Mutating a nanobody against a bacterial CRISPR-associated protein

Target, a bacterial CRISPR-associated protein or one domain of it: MTTWFISRHPGAIEWIKKQNIHIDRFVQHLDVDLIQKDDIVIGTLPVHMAAEVCEKGAKFYFLSINMNFEQRGKELTVEDLIAQGCRIVPYYVEQL

Starting nanobody: QVQLVESGGGLVQAGGSLRLSCTASGRTFSRLSMAWFRQAPGKERDRVSAIMSDGFLTWYHDSVKGRFTISRDNAKNTVYLQMNSLKPEDTAVYYCAAGRGFATTTESDFDYWGQGTQVTVSS

Co-folded model of the target and the binder:
Amino acid sequence: MTTWFISRHPGAIEWIKKQNIHIDRFVQHLDVDLIQKDDIVIGTLPVHMAAEVCEKGAKFYFLSINMNFEQRGKELTVEDLIAQGCRIVPYYVEQL
Amino acid sequence: QVQLVESGGGLVQAGGSLRLSCTASGRTFSRLSMAWFRQAPGKERDRVSAIMSDGFLTWYHDSVKGRFTISRDNAKNTVYLQMNSLKPEDTAVYYCAAGRGFATTTESDFDYWGQGTQVTVSS
Repeated sequence: MTTWFISRHPGAIEWIKKQNIHIDRFVQHLDVDLIQKDDIVIGTLPVHMAAEVCEKGAKFYFLSINMNFEQRGKELTVEDLIAQGCRIVPYYVEQL
Repeated sequence: QVQLVESGGGLVQAGGSLRLSCTASGRTFSRLSMAWFRQAPGKERDRVSAIMSDGFLTWYHDSVKGRFTISRDNAKNTVYLQMNSLKPEDTAVYYCAAGRGFATTTESDFDYWGQGTQVTVSS
């Protein structure tokens, strides 16, 4: 079982490290071919890739970040993420 | 609105076991992350364990890892804390808490709290 964190945002990486959750791999892009059954995948993914992750029997946790208009497109700090409400939420995604 | 009611506390000898239960009222239990906190006399309340709404992702404080097990039964709207190999230092009021997702490790992430159940471990 491998726990993956997918993000290109350094602030999100710092934030997840402070959540007392063990992460095996930090990557900017997920190679879905490396995902195995019972793996944990945390972050943001295109919906079709999240569906592939779930089809393989891995668990997907969406990284939810609450931002205002002035912060969109800017690099977020750990303090910004805490202030804006950052959390992980489990989803199951399936292509119909 | 969610109400949380803890049970299963009591007096136990060191090395013994207790199982705490927390039953939630409301239809949103399956979307809530659940946690157990404890507060010893003269100390701040501290997170003991947590379980994500899907029942899969869990967390334990290092002082209880390997001795305590959190679990949930969404059909019964209930979360459990199985406490084994109890030590006098585990003596505290144990609180059940609920919130949405894993936001942080602090009390501010949890919107709903029970009234607490006393656990006393005698040496």

The site spans target strands carrying Ile40, Tyr61 and Cys86 to Pro90, a loop from Gln19 to Ile21, and nearby helical residues. The nanobody meets it with CDR2 and CDR3. Numbering is sequential along each chain, with no antibody scheme. All structures and effects here are computed predictions, unconfirmed by experiment. Each mutant is built on and compared with the working design, the best so far.

Q: Binder Met52, in CDR2, packs against target Tyr61, Ile88 and Pro90. What does Met52Ser do?

A: Predicted binding is about the same, and the working design stays. Serine only grazes Tyr61, while binder Thr104 gains a hydrogen bond to target Gln19, which may offset the lost packing.

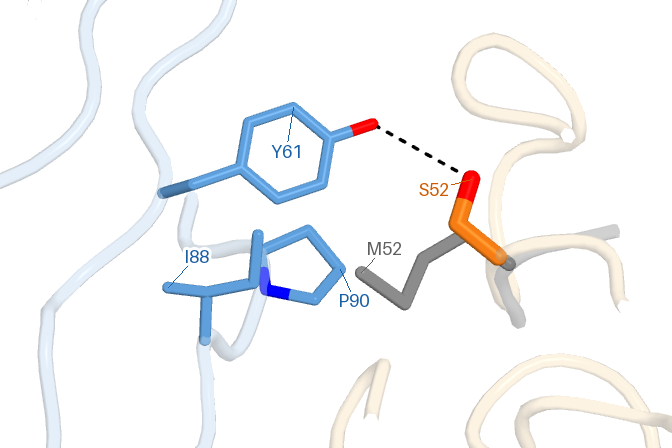
Met52Ser beside target Tyr61, Ile88 and Pro90, with the old side chain gray, the new one orange and target residues blue. Only one of the repeated predictions is pictured each time, with dashes for its possible hydrogen bonds; the text goes by what most predictions agree on, which may be fewer bonds.

Q: In CDR3, binder Thr105 rests on target Gln19, and Thr106 has no steady contact. How does Thr105Asp/Thr106Trp fare?

A: The pair is expected to make little difference and is not kept. Neither new residue holds a steady contact, which suggests that the packing of Thr105 is dispensable.

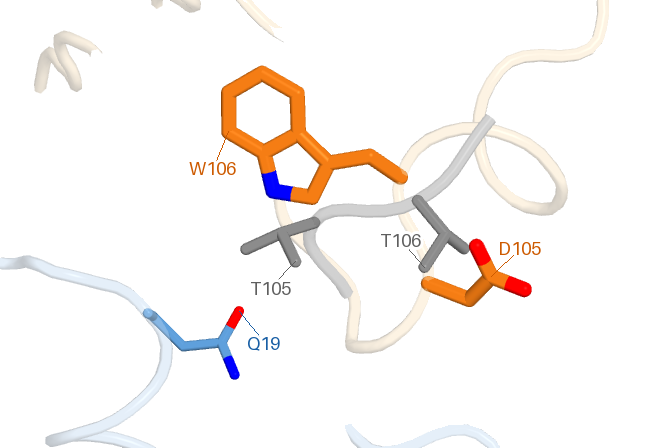
Thr105Asp/Thr106Trp near target Gln19, with the old binder laid onto the new pose.

Q: Binder Leu57, in CDR2, lies against target Tyr61, and Thr105 against Gln19. What about Leu57Met/Thr105Asp?

A: This mutant is predicted to bind better and becomes the working design. Met57 keeps the Tyr61 contact and also reaches target Ile88, while Asp105 has no steady partner. A longer, flexible side chain may suit this hydrophobic patch, though neither mutation is tried alone.

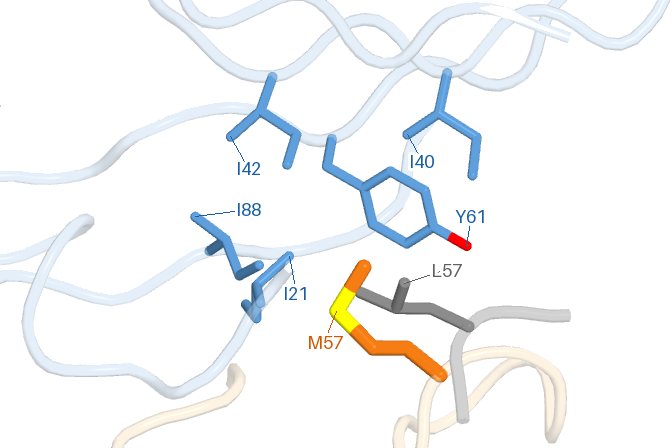
Leu57Met among target Ile21, Ile40, Ile42, Tyr61 and Ile88.

Q: Binder Phe56, in CDR2, packs against target Ile40 and Lys59, while Ala103, in CDR3, brushes Gln19, Cys86 and Arg87. What follows from Phe56Ser/Ala103Leu?

A: It is expected to hurt badly and is dropped. The model cannot place the nanobody reliably, so no new contacts can be read. Losing a hydrophobic ring and crowding a small position are both possible causes.

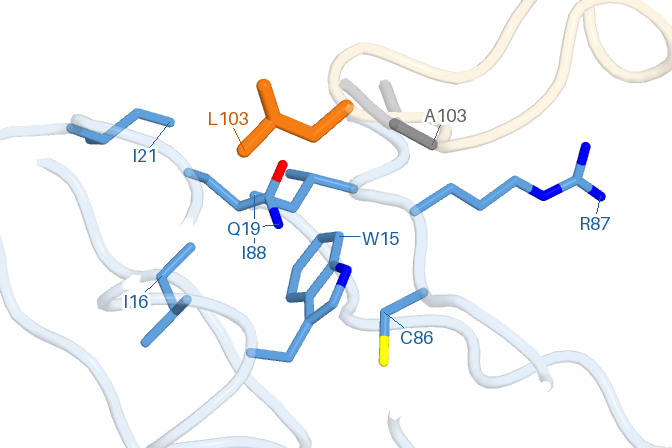
Ala103Leu with target Trp15, Ile16, Gln19, Ile21, Cys86, Arg87 and Ile88.

Q: Binder Ser53, in CDR2, lightly touches target Pro90, and Arg100, in CDR3, lightly touches Arg87. What is the effect of Ser53Asp/Arg100Lys?

A: Much worse binding is predicted, with no trustworthy pose, so the working design stands. Such faint contacts do not explain the loss. Either residue might help shape its own loop.

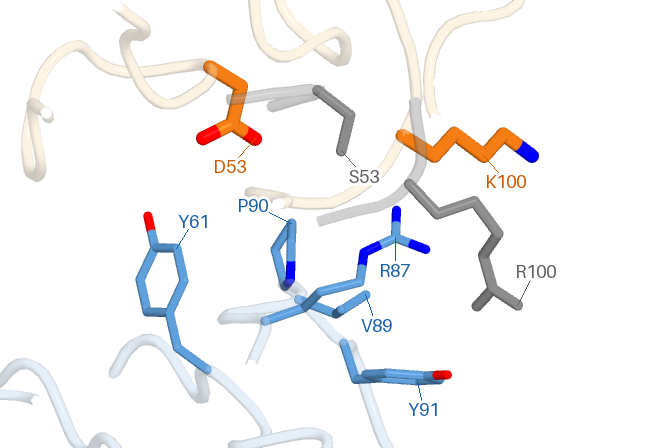
Ser53Asp/Arg100Lys near target Tyr61, Arg87, Val89, Pro90 and Tyr91.

Q: With Met57 and Asp105 in place, binder Met52 still lies against target Tyr61, Ile88 and Pro90. What does Met52Ser do here?

A: It is expected to hurt and is not kept. Ser52 touches and hydrogen bonds to Tyr61 but gives up Ile88 and Pro90. Binder Asp54 also loses its packing on Tyr61, and Phe56 on Ile40. Since the same mutation was neutral earlier, the value of methionine seems to depend on how the rest of the interface adjusts.

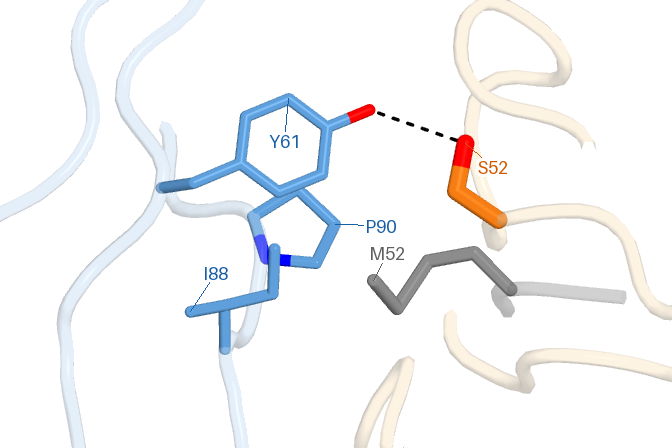
Met52Ser beside target Tyr61, Ile88 and Pro90.

Q: Binder Phe56 contacts target Ile40 and Lys59, and Thr104, in CDR3, leans on Gln19. How does Phe56His/Thr104Val compare?

A: The mutant is predicted to bind far worse and is discarded, its placement uncertain. Histidine brings polarity to a largely hydrophobic contact, and valine removes a hydroxyl beside a polar target residue. Either could be responsible.

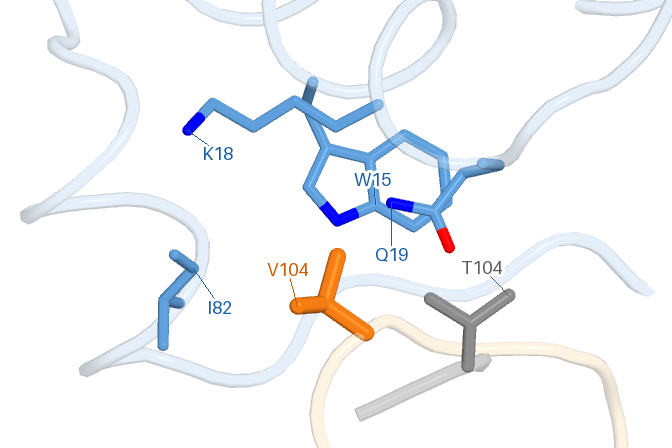
Thr104Val with target Trp15, Lys18, Gln19 and Ile82.

Q: Binder Ala103 just brushes target Gln19, Cys86 and Arg87. What does Ala103Leu do alone?

A: Worse binding is predicted, and alanine stays. Leucine does pack against target Ile21, but its bulk may disturb the seating of CDR3. The loss is smaller than with Phe56Ser/Ala103Leu, suggesting that Phe56Ser added harm of its own.

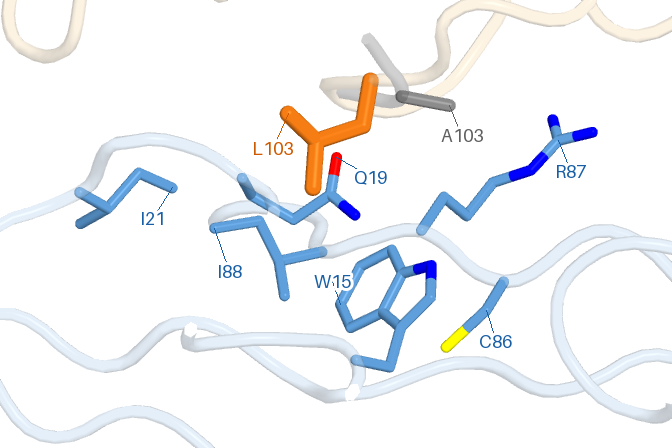
Ala103Leu among target Trp15, Gln19, Ile21, Cys86, Arg87 and Ile88.

Q: Binder Phe56 sits against target Ile40 and Lys59, and Arg100 grazes Arg87. What happens with Phe56Ser/Arg100Gln?

A: This pair is expected to hurt greatly and is set aside, with no dependable pose. Removing a positive charge near Arg87 might look favorable, but any benefit is hidden. Replacing Phe56 is the recurring suspect, although Arg100Gln could contribute.

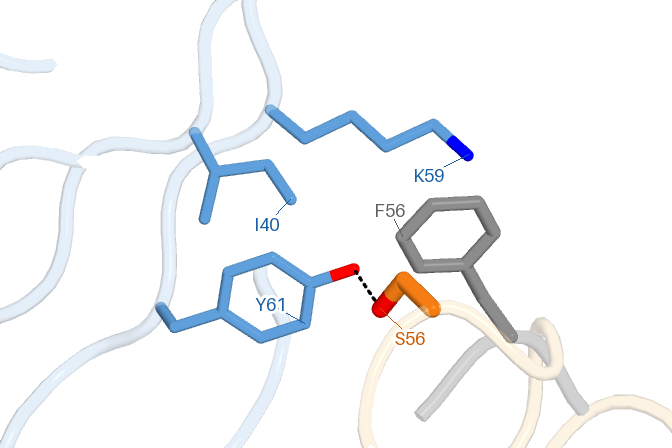
Phe56Ser beside target Ile40, Lys59 and Tyr61.

Q: Binder Gly101, in CDR3, makes only glancing contact with target Ile88 and Val89. What does Gly101Ala do?

A: It is predicted to bind far better and becomes the working design. Ala101 packs against target Arg87, and the nanobody shifts. Binder Phe56 gains target Ile21 and Tyr61 while leaving Lys59, Met57 trades Tyr61 for Ile16, and Asp54 leaves Pro90. The added methyl group may fill a small gap and stiffen CDR3, settling both loops into a better fit.

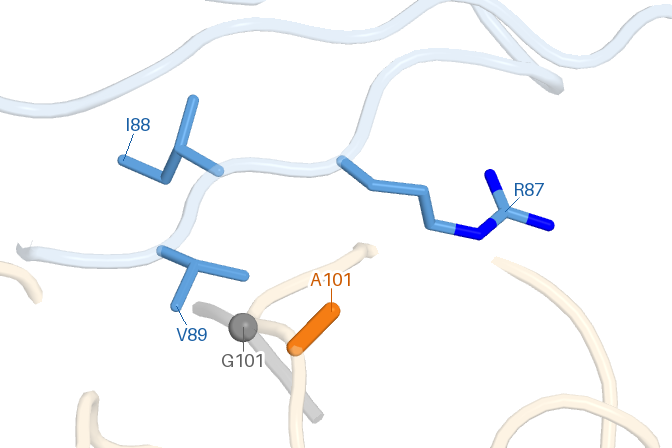
Gly101Ala next to target Arg87, Ile88 and Val89.

Q: Binder Ala101 rests against the positively charged target Arg87. How does Ala101Glu fare?

A: The prediction is for far worse binding, with no reliable pose, so alanine remains. Glutamate could in principle pair with arginine, but this position probably has room for a methyl group and not for a long, charged side chain.

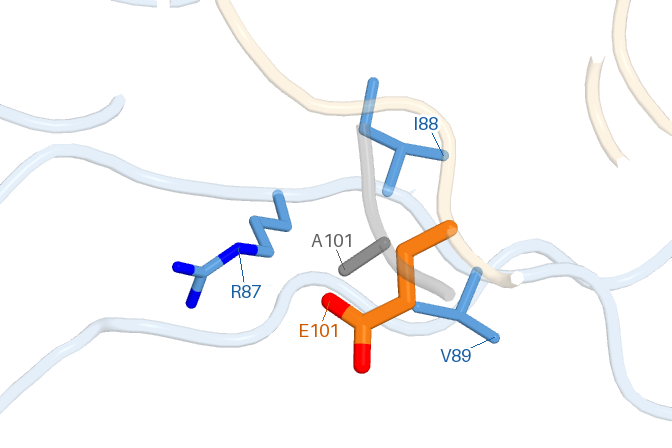
Ala101Glu next to target Arg87, Ile88 and Val89.

Q: Binder Ser53 skims target Pro90, while Asp54 packs against and hydrogen bonds to Tyr61. What comes of Ser53Glu/Asp54Phe?

A: The pair is expected to hurt severely and is dropped. The model finds no convincing placement. Phenylalanine cannot make aspartate's side-chain hydrogen bond, and both new residues may be too large for this turn, but their effects cannot be separated.

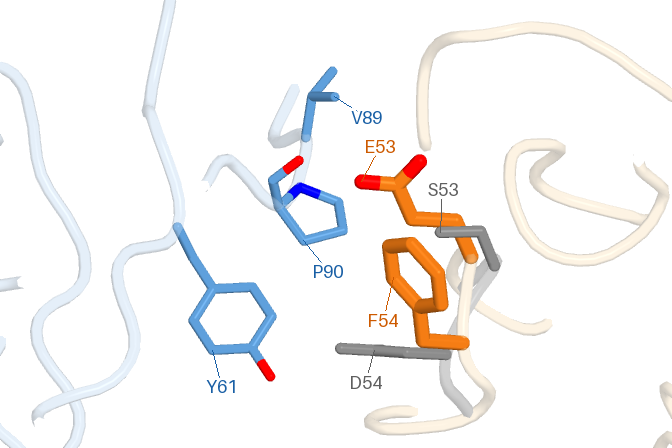
Ser53Glu/Asp54Phe near target Tyr61, Val89 and Pro90, with the mutant laid onto the earlier design's pose.

Q: Binder Trp59, in CDR2, now only brushes target Lys18 and Gln19. What does Trp59Glu do?

A: It is predicted to bind worse and is not kept. Glu59 just grazes Gln19. Binder Met57 loses target Ile16, and Thr58 loses its hydrogen bonds to Asn20, including the backbone pairing. The tryptophan may therefore matter by positioning its neighbors.

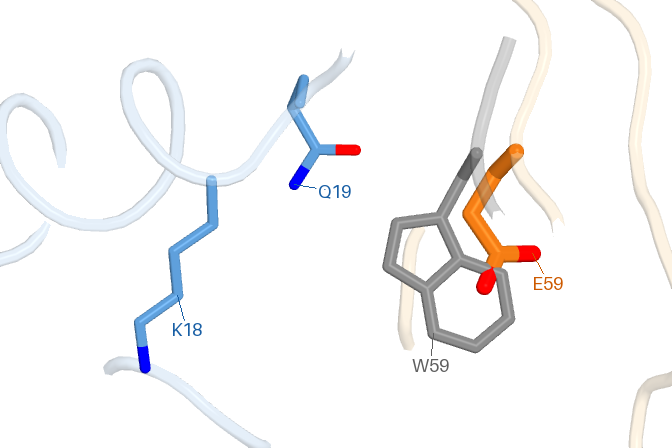
Trp59Glu beside target Lys18 and Gln19.

Q: Binder Phe56 packs against target Ile21, Ile40 and Tyr61, and Asp109, in CDR3, lies against Arg87 in a salt bridge. What about Phe56Leu/Asp109Phe?

A: A large loss of binding is predicted, the pose is unreliable, and the working design stands. Leucine is hydrophobic but lacks the broad ring, and phenylalanine cannot form the salt bridge. Either change, or both, could account for the result.

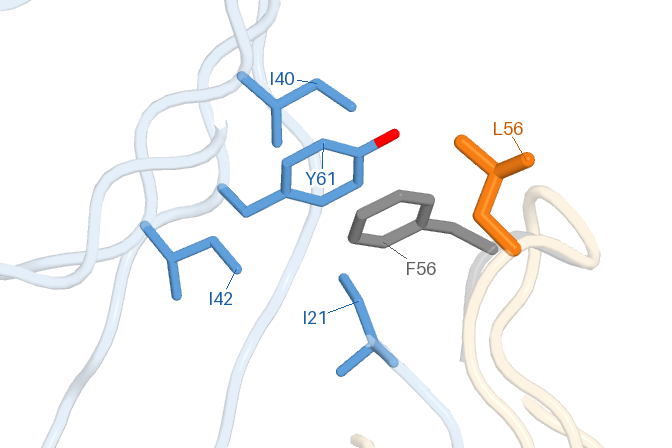
Phe56Leu with target Ile21, Ile40, Ile42 and Tyr61, the mutant laid onto the earlier design's pose.

Q: Binder Asp54 touches target Tyr61 and hydrogen bonds to it. What is the effect of Asp54Glu?

A: It is expected to hurt a great deal, so aspartate stays. Glu54 makes the same kinds of contact with Tyr61, which leaves the loss unexplained by contacts. Perhaps the shorter side chain better supports the shape of the CDR2 turn.

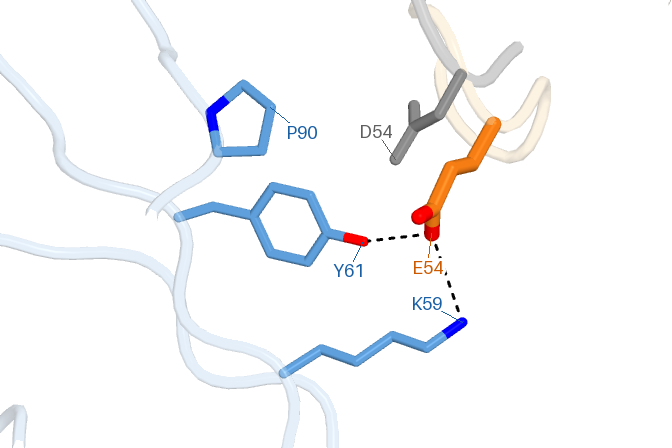
Asp54Glu near target Lys59, Tyr61 and Pro90.

Q: Binder Thr106, in CDR3, has no steady contact with the target. What does Thr106Trp do?

A: Better binding is predicted, and this mutant becomes the working design. Trp106 packs against target Gln84 and hydrogen bonds to its backbone, probably extending the interface with its large ring and NH donor. It found no partner in the earlier Thr105Asp/Thr106Trp mutant, so the shift that came with Gly101Ala may have brought Gln84 within reach.

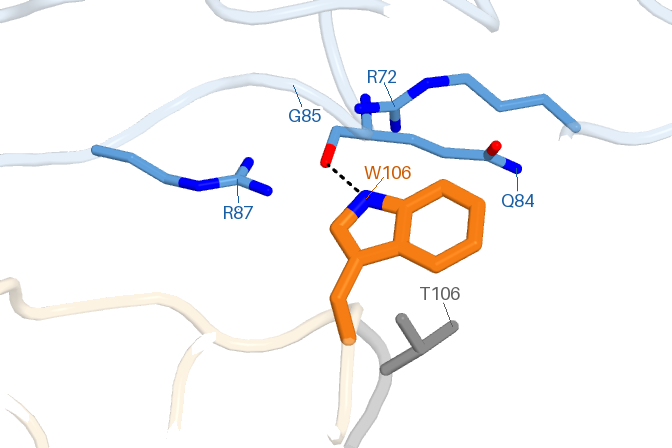
Thr106Trp with target Arg72, Gln84, Gly85 and Arg87.

Q: With Trp106 in place, binder Trp59 packs against target Gln19. How does Trp59Glu fare in this setting?

A: It is predicted to bind much worse and is discarded. Glu59 hardly reaches Gln19, binder Thr58 again loses its hydrogen bonds to target Asn20, and Phe102 leaves Gln19. Binder Phe56 gains target Ile42, and Thr104 gains packing on Trp15 and a backbone bond to Cys86, but these evidently do not compensate. Both Trp59Glu mutants suggest that the tryptophan holds CDR2 against the target's loop.

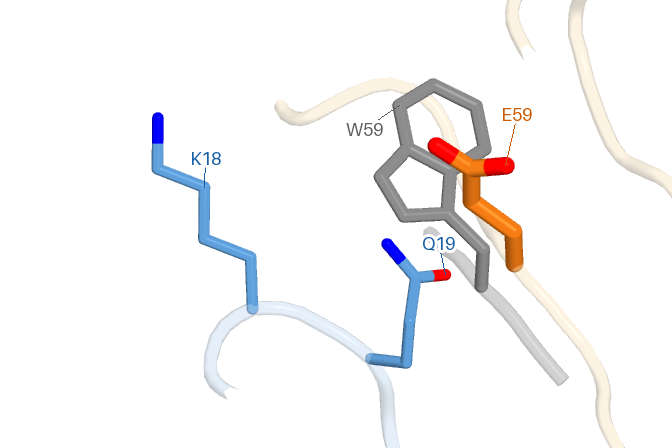
Trp59Glu beside target Lys18 and Gln19.

The best design overall carries Leu57Met/Gly101Ala/Thr105Asp/Thr106Trp. It has a confidently modelled interface and is predicted to bind far better than the starting nanobody.

Final nanobody: QVQLVESGGGLVQAGGSLRLSCTASGRTFSRLSMAWFRQAPGKERDRVSAIMSDGFMTWYHDSVKGRFTISRDNAKNTVYLQMNSLKPEDTAVYYCAAGRAFATDWESDFDYWGQGTQVTVSS

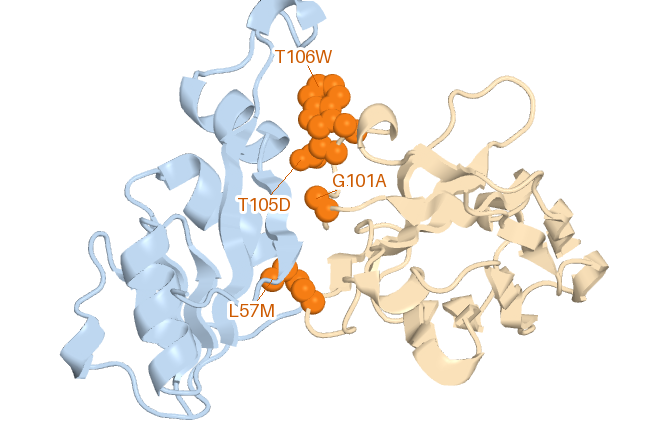
The whole final complex, with the target pale blue, the binder pale orange and the side chains that differ from the start as orange spheres.

On this target, the predictions favor covering the hydrophobic patch with large nonpolar side chains. Binder Met52 covers target Tyr61, Ile88 and Pro90, Phe56 covers Ile21, Ile40 and Tyr61, and Met57 reaches Ile16, Gln19, Ile21 and Ile88. Binder Phe102, never mutated, packs against Trp15, Gln19 and Ile88 and pairs with the Ile88 backbone.

Around that core, they favor a short aspartate at binder position 54 bonding to target Tyr61, and tryptophan at 59, apparently supporting the bonds from Thr58 to target Asn20. CDR3 does best with alanine at 101 and 103 and, in the shifted pose, tryptophan at 106 against target Gln84. The final model also has binder Asp105 against Gln84, Thr104 bonded to Trp15 and Asp109 paired with Arg87, though their individual worth is untested.

The predictions argue against glutamate at binder positions 54, 59 and 101, leucine at 103, and serine at 52 once Met57 and Asp105 are present. Every mutant altering Ser53, Phe56 or Arg100 is also predicted to bind far worse, but each carries a second mutation, so those positions call for caution without being shown to be essential.